# Substitutions in a minibinder against a DUF4844 protein

The target is a DUF4844 domain-containing protein from Mucilaginibacter sp.

Target sequence: MKSLFTLMFIAVMTTVCAQEQSTMKVNPDARQKLSQFIQQSKFDGEPNTSFNGLSNPKLKPQLNALLNLAAKDFLATVSMHPTEKKFQDNIKKGLDRFNTYADELDTEDKERICHYFEELMDCVGLQSSNGLLNKWI

Starting binder sequence: SLEELLERLEEEAYEEMLKVLEKHGIDVPDEIEVETEILSEEGAETLLVDFAFYFYYEDDYYEIDVLAIVDPDDYDDYTFRPFGPIKLGN

All structures and outcomes are computed rather than measured, with each effect judged from a modelled interface.

## 1. I69A and R81K

Made in the starting design, the first template, I69A and R81K are predicted to diminish binding. Binder I69 packs against target Q62, while binder R81 hydrogen-bonds to the backbone of target T100, rests on Y101 and forms a salt bridge with E104. Alanine offers less packing surface, and lysine keeps the charge but not arginine's broad hydrogen-bonding tip. Either could matter, but the mutant cannot be placed reliably on the target.

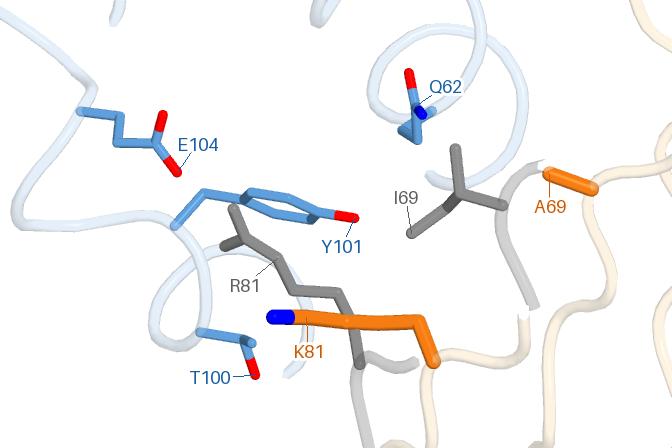
Binder R81K and I69A beside target Q62, T100, Y101 and E104, with old side chains gray, new ones orange and target residues blue. In every panel, a dashed line is a polar contact in that particular model; the description keeps to bonds found in a majority of the models.

## 2. L39I and E63Y

L39I with E63Y gives a predicted loss. In the template, loop residue L39 lies against target A65 and L69, and strand residue E63 pairs with target K93. Tyrosine cannot make that salt bridge, and isoleucine reshapes a hydrophobic contact. The modelled complex is too uncertain to show which matters.

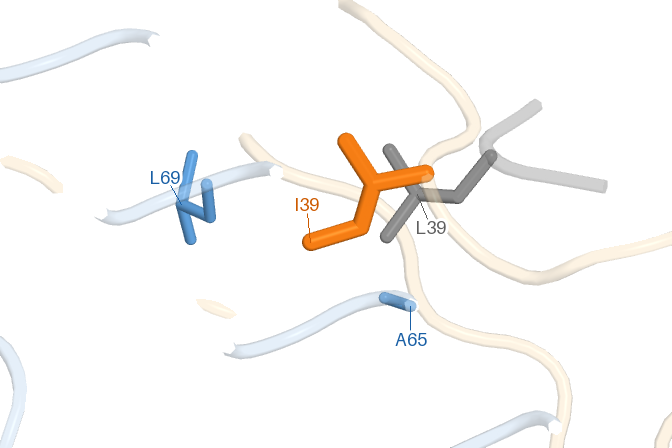
Binder L39I with target A65 and L69.

## 3. T46V

T46V is expected to hurt binding. The template's threonine sits in a loop against target P61. Valine has nearly the same shape but no hydroxyl, so that group may support the loop, though the mutant has no dependable pose to confirm this.

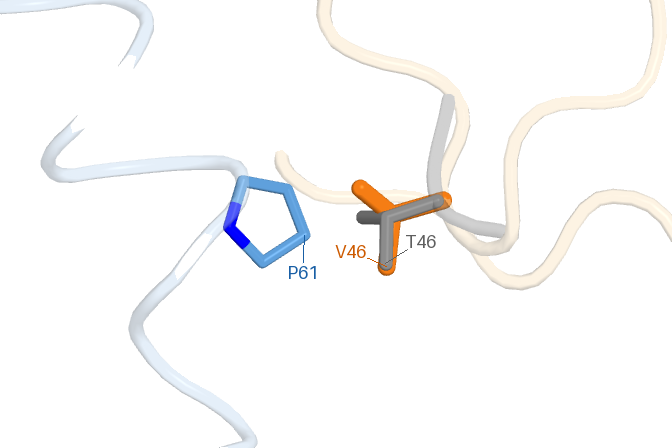
Binder T46V, overlaid on the template's pose, with target P61.

## 4. I69L and P82Q

Together, I69L and P82Q are predicted to diminish binding. Leucine moves the branch point of the side chain facing target Q62, while glutamine frees the backbone at a proline that only grazes target T100. The mutant's placement is uncertain, and the effects cannot be separated.

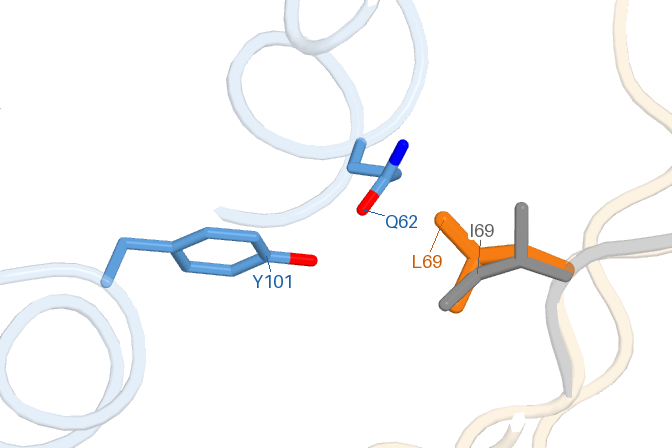
Binder I69L, overlaid on the template's pose, with target Q62 and Y101.

## 5. G43L and I69M

A predicted loss follows from G43L and I69M. Binder G43 has no lasting target contact, but its loop may need glycine's flexibility. Methionine replaces the strand-favoring isoleucine against target Q62. No credible pose emerges, and the template stays unchanged.

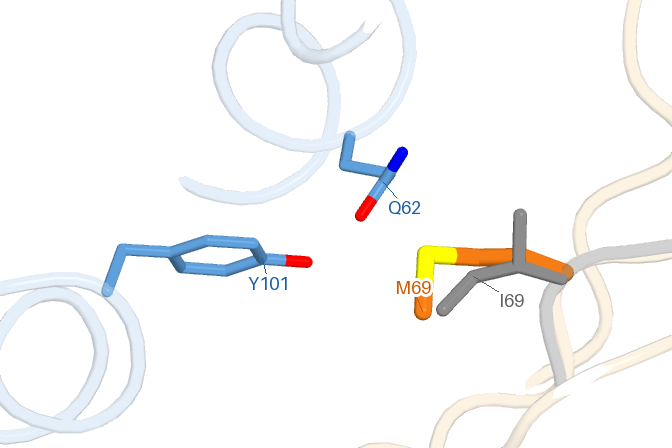
Binder I69M, overlaid on the template's pose, with target Q62 and Y101.

## 6. I86F

I86F is predicted to boost binding greatly. The isoleucine in this binder loop packs against target K93, whereas phenylalanine reaches both K93 and R97. These basic residues have long hydrocarbon stems, which a flat ring probably covers better. Elsewhere, binder D50 gains contact with target L69. This mutant becomes the template.

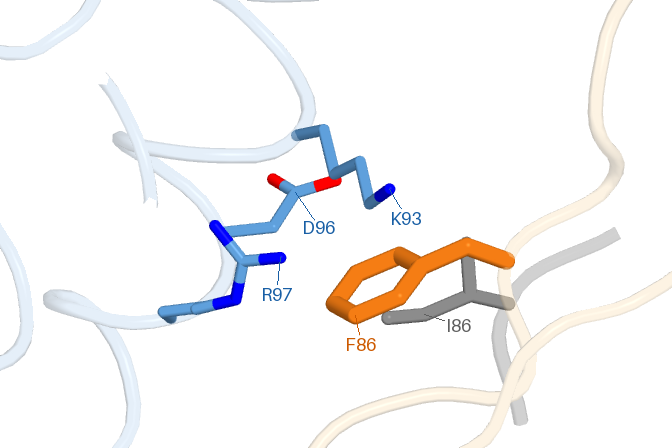
Binder I86F with target K93, D96 and R97.

## 7. L39I and L88F

L39I plus L88F is expected to hurt. Binder position 39 still packs on target A65 and L69, and position 88 still only brushes target K93, so the local contacts do not explain the result. A salt bridge that binder E63 makes with target R97 in this template disappears, which may reflect a shift in fit.

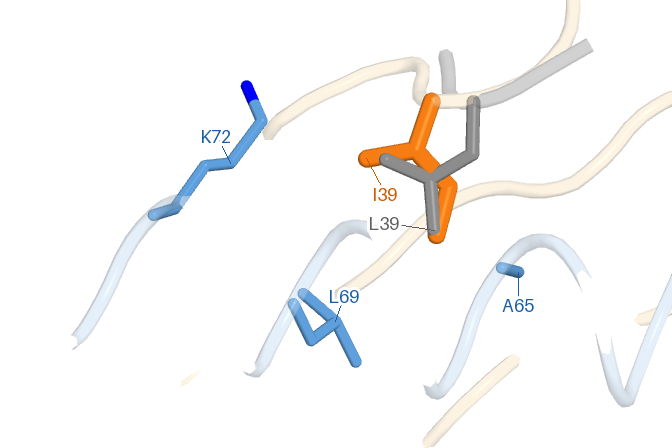
Binder L39I with target A65, L69 and K72.

## 8. D65S and F86E

D65S and F86E produce a large predicted loss. Serine gives up the salt bridge from binder D65 to target R97, and glutamate removes the ring lying on K93 and R97. No reliable complex results. Placing an acid near these basic residues apparently cannot make up for both changes.

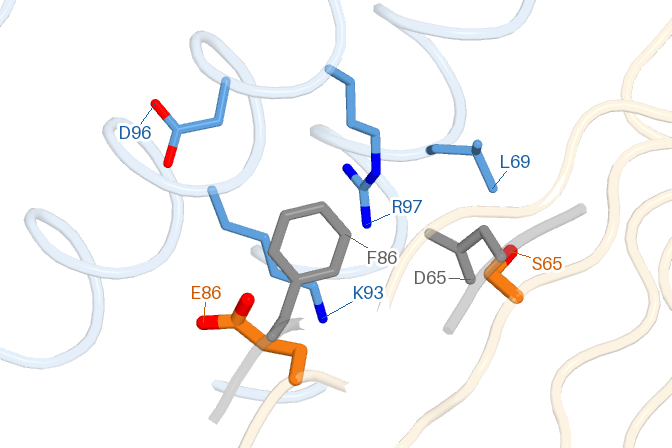
Binder F86E and D65S with target L69, K93, D96 and R97.

## 9. E63W and R81S

E63W with R81S is predicted to diminish binding sharply. In the template, E63 bridges to target K93 and R97, although it also lies near the like charge of target D73. Tryptophan cannot form those bridges, and serine is short and uncharged where binder R81 reaches target E104. Losing both charges may be why the pose becomes uncertain.

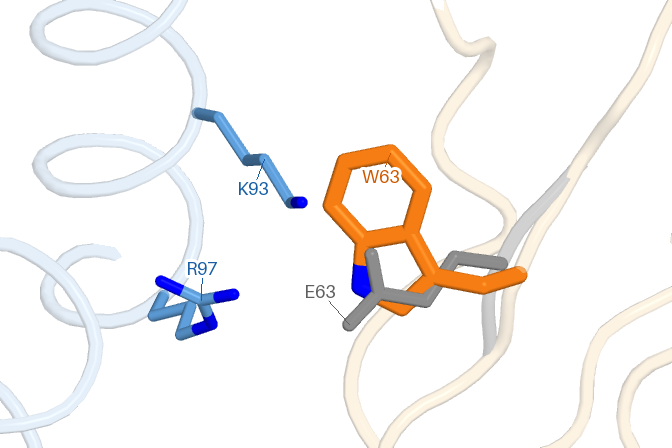
Binder E63W, overlaid on the template's pose, with target K93 and R97.

## 10. R81Y and F86D

The R81Y and F86D mutant shows a large predicted loss. Tyrosine might pack beside target Y101 but offers no positive charge to E104, and aspartate has little surface to cover the stems of target K93 and R97. These are inferences, since the mutant has no trustworthy placement.

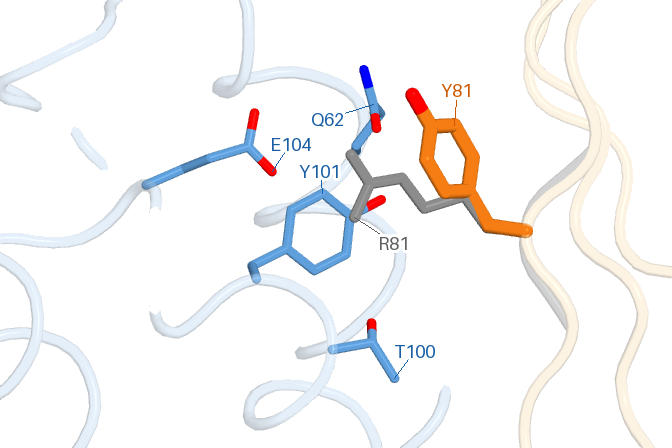
Binder R81Y, overlaid on the template's pose, with target Q62, T100, Y101 and E104.

## 11. E63L and R81M

E63L and R81M are expected to hurt binding severely. Both put hydrophobic side chains where the template has salt bridges, to target K93 and R97 at position 63 and to target E104 at position 81. The pose is again unresolved, suggesting that nonpolar bulk cannot stand in for both charges.

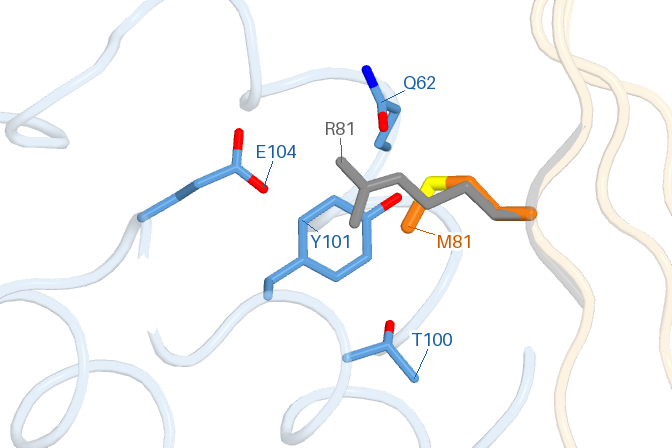
Binder R81M, overlaid on the template's pose, with target Q62, T100, Y101 and E104.

## 12. L39V and F83Y

Combining L39V and F83Y gives a large predicted loss. The shorter valine trades firm packing on target A65 and L69 for glancing contact with them, N68 and K72. Tyrosine keeps the phenylalanine's contacts with target L66, R97, T100 and Y101 and adds a hydrogen bond to Y101, but binder R81 loses its bridge to target E104. The looser packing and the missing bridge are both plausible causes.

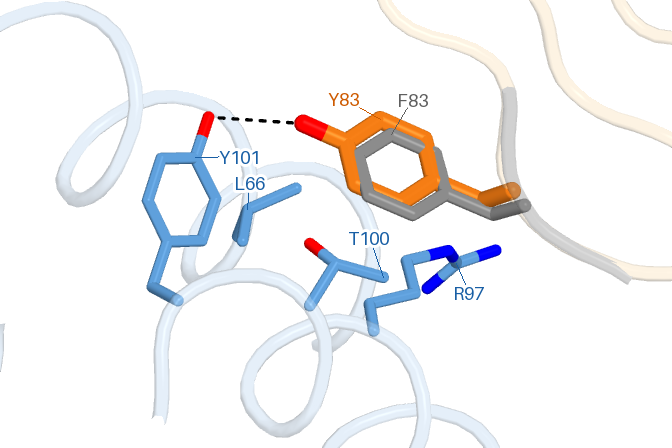
Binder F83Y with target L66, R97, T100 and Y101.

## 13. F83M

F83M leaves predicted binding about the same. Methionine keeps the packing on target L66, R97 and T100 but not Y101, while binder F86 gains contact with target D96. This strand position seems to accept a flexible hydrophobic chain as readily as a ring. The template retains F83.

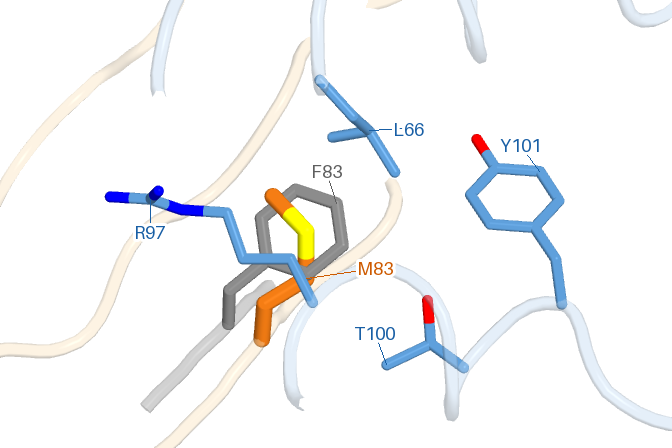
Binder F83M with target L66, R97, T100 and Y101.

## 14. E63Q

E63Q is predicted to have little effect. A hydrogen bond to target K93 replaces the salt bridges to K93 and R97, and binder L48 loses contact with target Q62. Removing the charge also removes any repulsion from target D73, which may offset these losses. The template keeps E63.

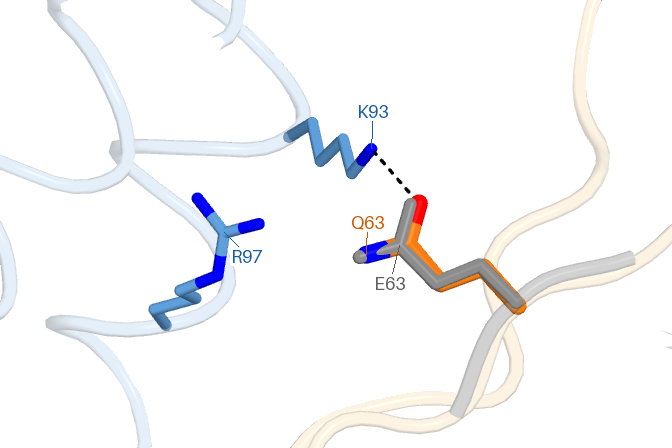
Binder E63Q with target K93 and R97.

## 15. R81T and F86W

R81T and F86W are predicted to diminish binding greatly. Tryptophan preserves the packing on target K93 and R97 and adds a hydrogen bond to D96. Threonine, however, only skims target T100 and Y101, without arginine's hydrogen bond or salt bridge. Binder L39 gains contact with target K72, but binder L48 and E63 lose target Q62 and R97, respectively. R81T is the likelier cause, though it is not tested alone.

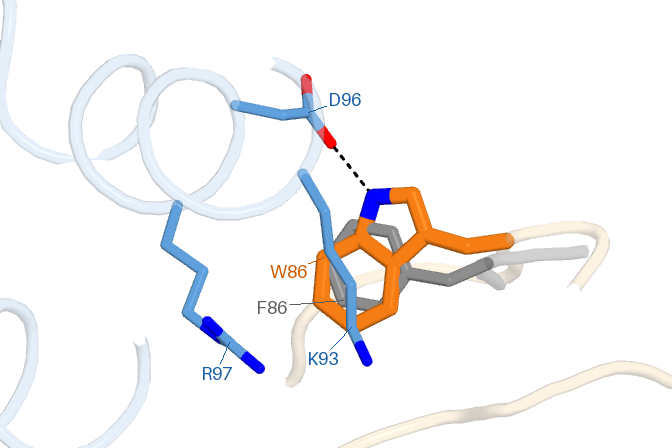
Binder F86W with target K93, D96 and R97.

## 16. T46R

T46R brings a predicted loss. Arginine packs on target P61 just as threonine does, so the contacts give no explanation. Like valine, it lacks threonine's hydroxyl, which may matter to this binder loop.

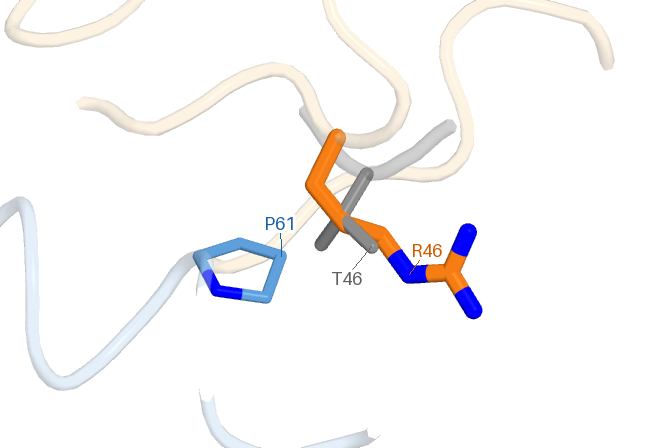
Binder T46R with target P61.

## 17. L39F and L67E

L39F with L67E is expected to hurt considerably. Phenylalanine may be too bulky against target A65 and L69. Glutamate puts a charge at a hydrophobic strand position on the fringe of target Y101, where it could be poorly solvated. The mutant's pose is too doubtful to test either idea.

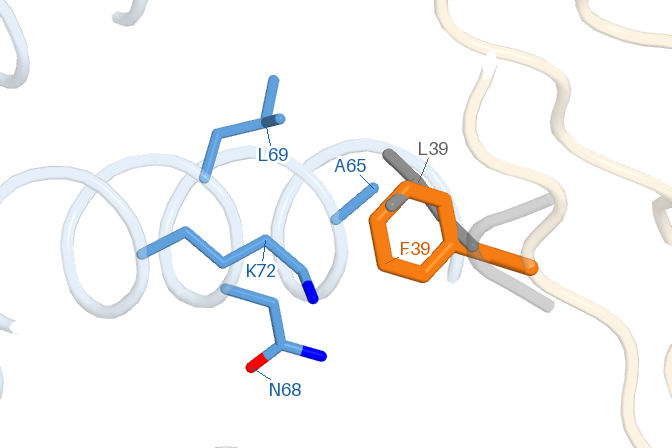
Binder L39F, overlaid on the template's pose, with target A65, N68, L69 and K72.

## 18. D73E and G89S

D73E and G89S yield a predicted gain. Binder position 73 has no persistent target contact before or after. Near the binder's C-terminus, serine donates a hydrogen bond to target D89, where glycine made no steady contact. That bond is the more evident explanation, although neither substitution is isolated. Both enter the template.

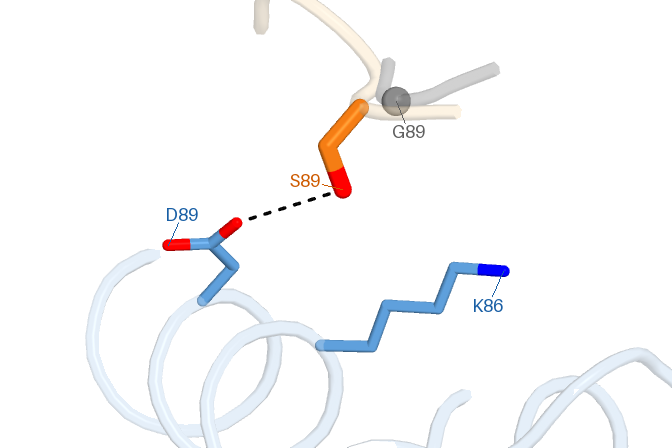
Binder G89S with target K86 and D89.

## 19. D65E and F83M

D65E with F83M is predicted to boost binding. The longer glutamate bridges to both target K93 and R97, where aspartate reaches only R97. Methionine again packs on target L66, R97 and T100 and gives up Y101. Binder R81 gains packing on target T100, binder P82 a backbone hydrogen bond to it, and binder F86 contact with target D96. Binder E37 and D50 lose packing on target K72 and L69, respectively.

F83M alone is neutral in the earlier template, which points to D65E or the combination as the cause. Both are carried forward.

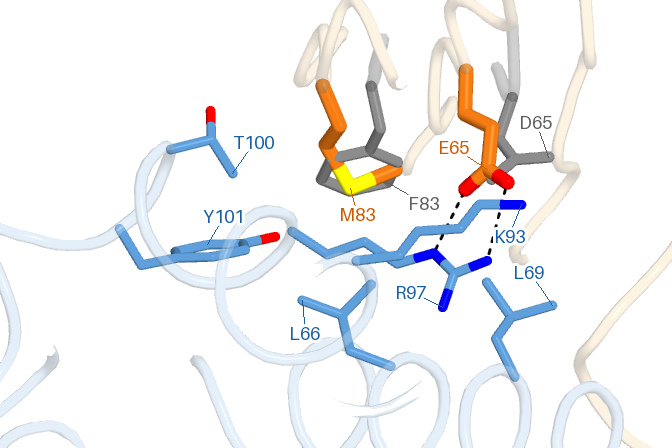
Binder F83M and D65E with target L66, L69, K93, R97, T100 and Y101.

## What the predictions favor

The best design carries D65E, D73E, F83M, I86F and G89S. Its interface is modelled with confidence, and its predicted gain over the start is large.

Final binder sequence: SLEELLERLEEEAYEEMLKVLEKHGIDVPDEIEVETEILSEEGAETLLVDFAFYFYYEDDYYEIEVLAIVDPEDYDDYTFRPMGPFKLSN

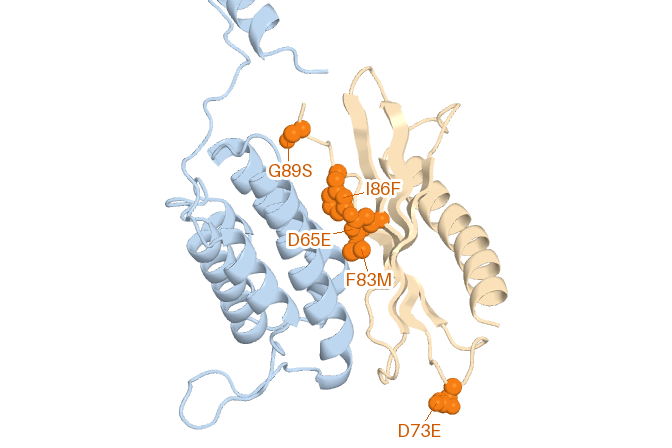
The final complex, with the target pale blue, the binder pale orange and side chains that differ from the start as orange spheres.

The predictions favor a binder that meets the helical target residues K93 and R97 with both packing and charge. That means phenylalanine at binder position 86, the only substitution to help on its own, glutamate at 65, and glutamate or glutamine at 63. They also favor arginine at 81 against target T100, Y101 and E104, phenylalanine or methionine at 83 against target L66, and serine at 89 for target D89.

Across the rest of the interface, the favored design keeps binder L39 on target A65 and L69, T46 and L48 on target P61, I69 on target Q62, and E37 paired with target K72. The predictions argue against valine or arginine at 46. They also discourage acids at 86, large uncharged groups at 63 and the replacements tried at 39, 69 and 81, although that evidence comes only from paired substitutions.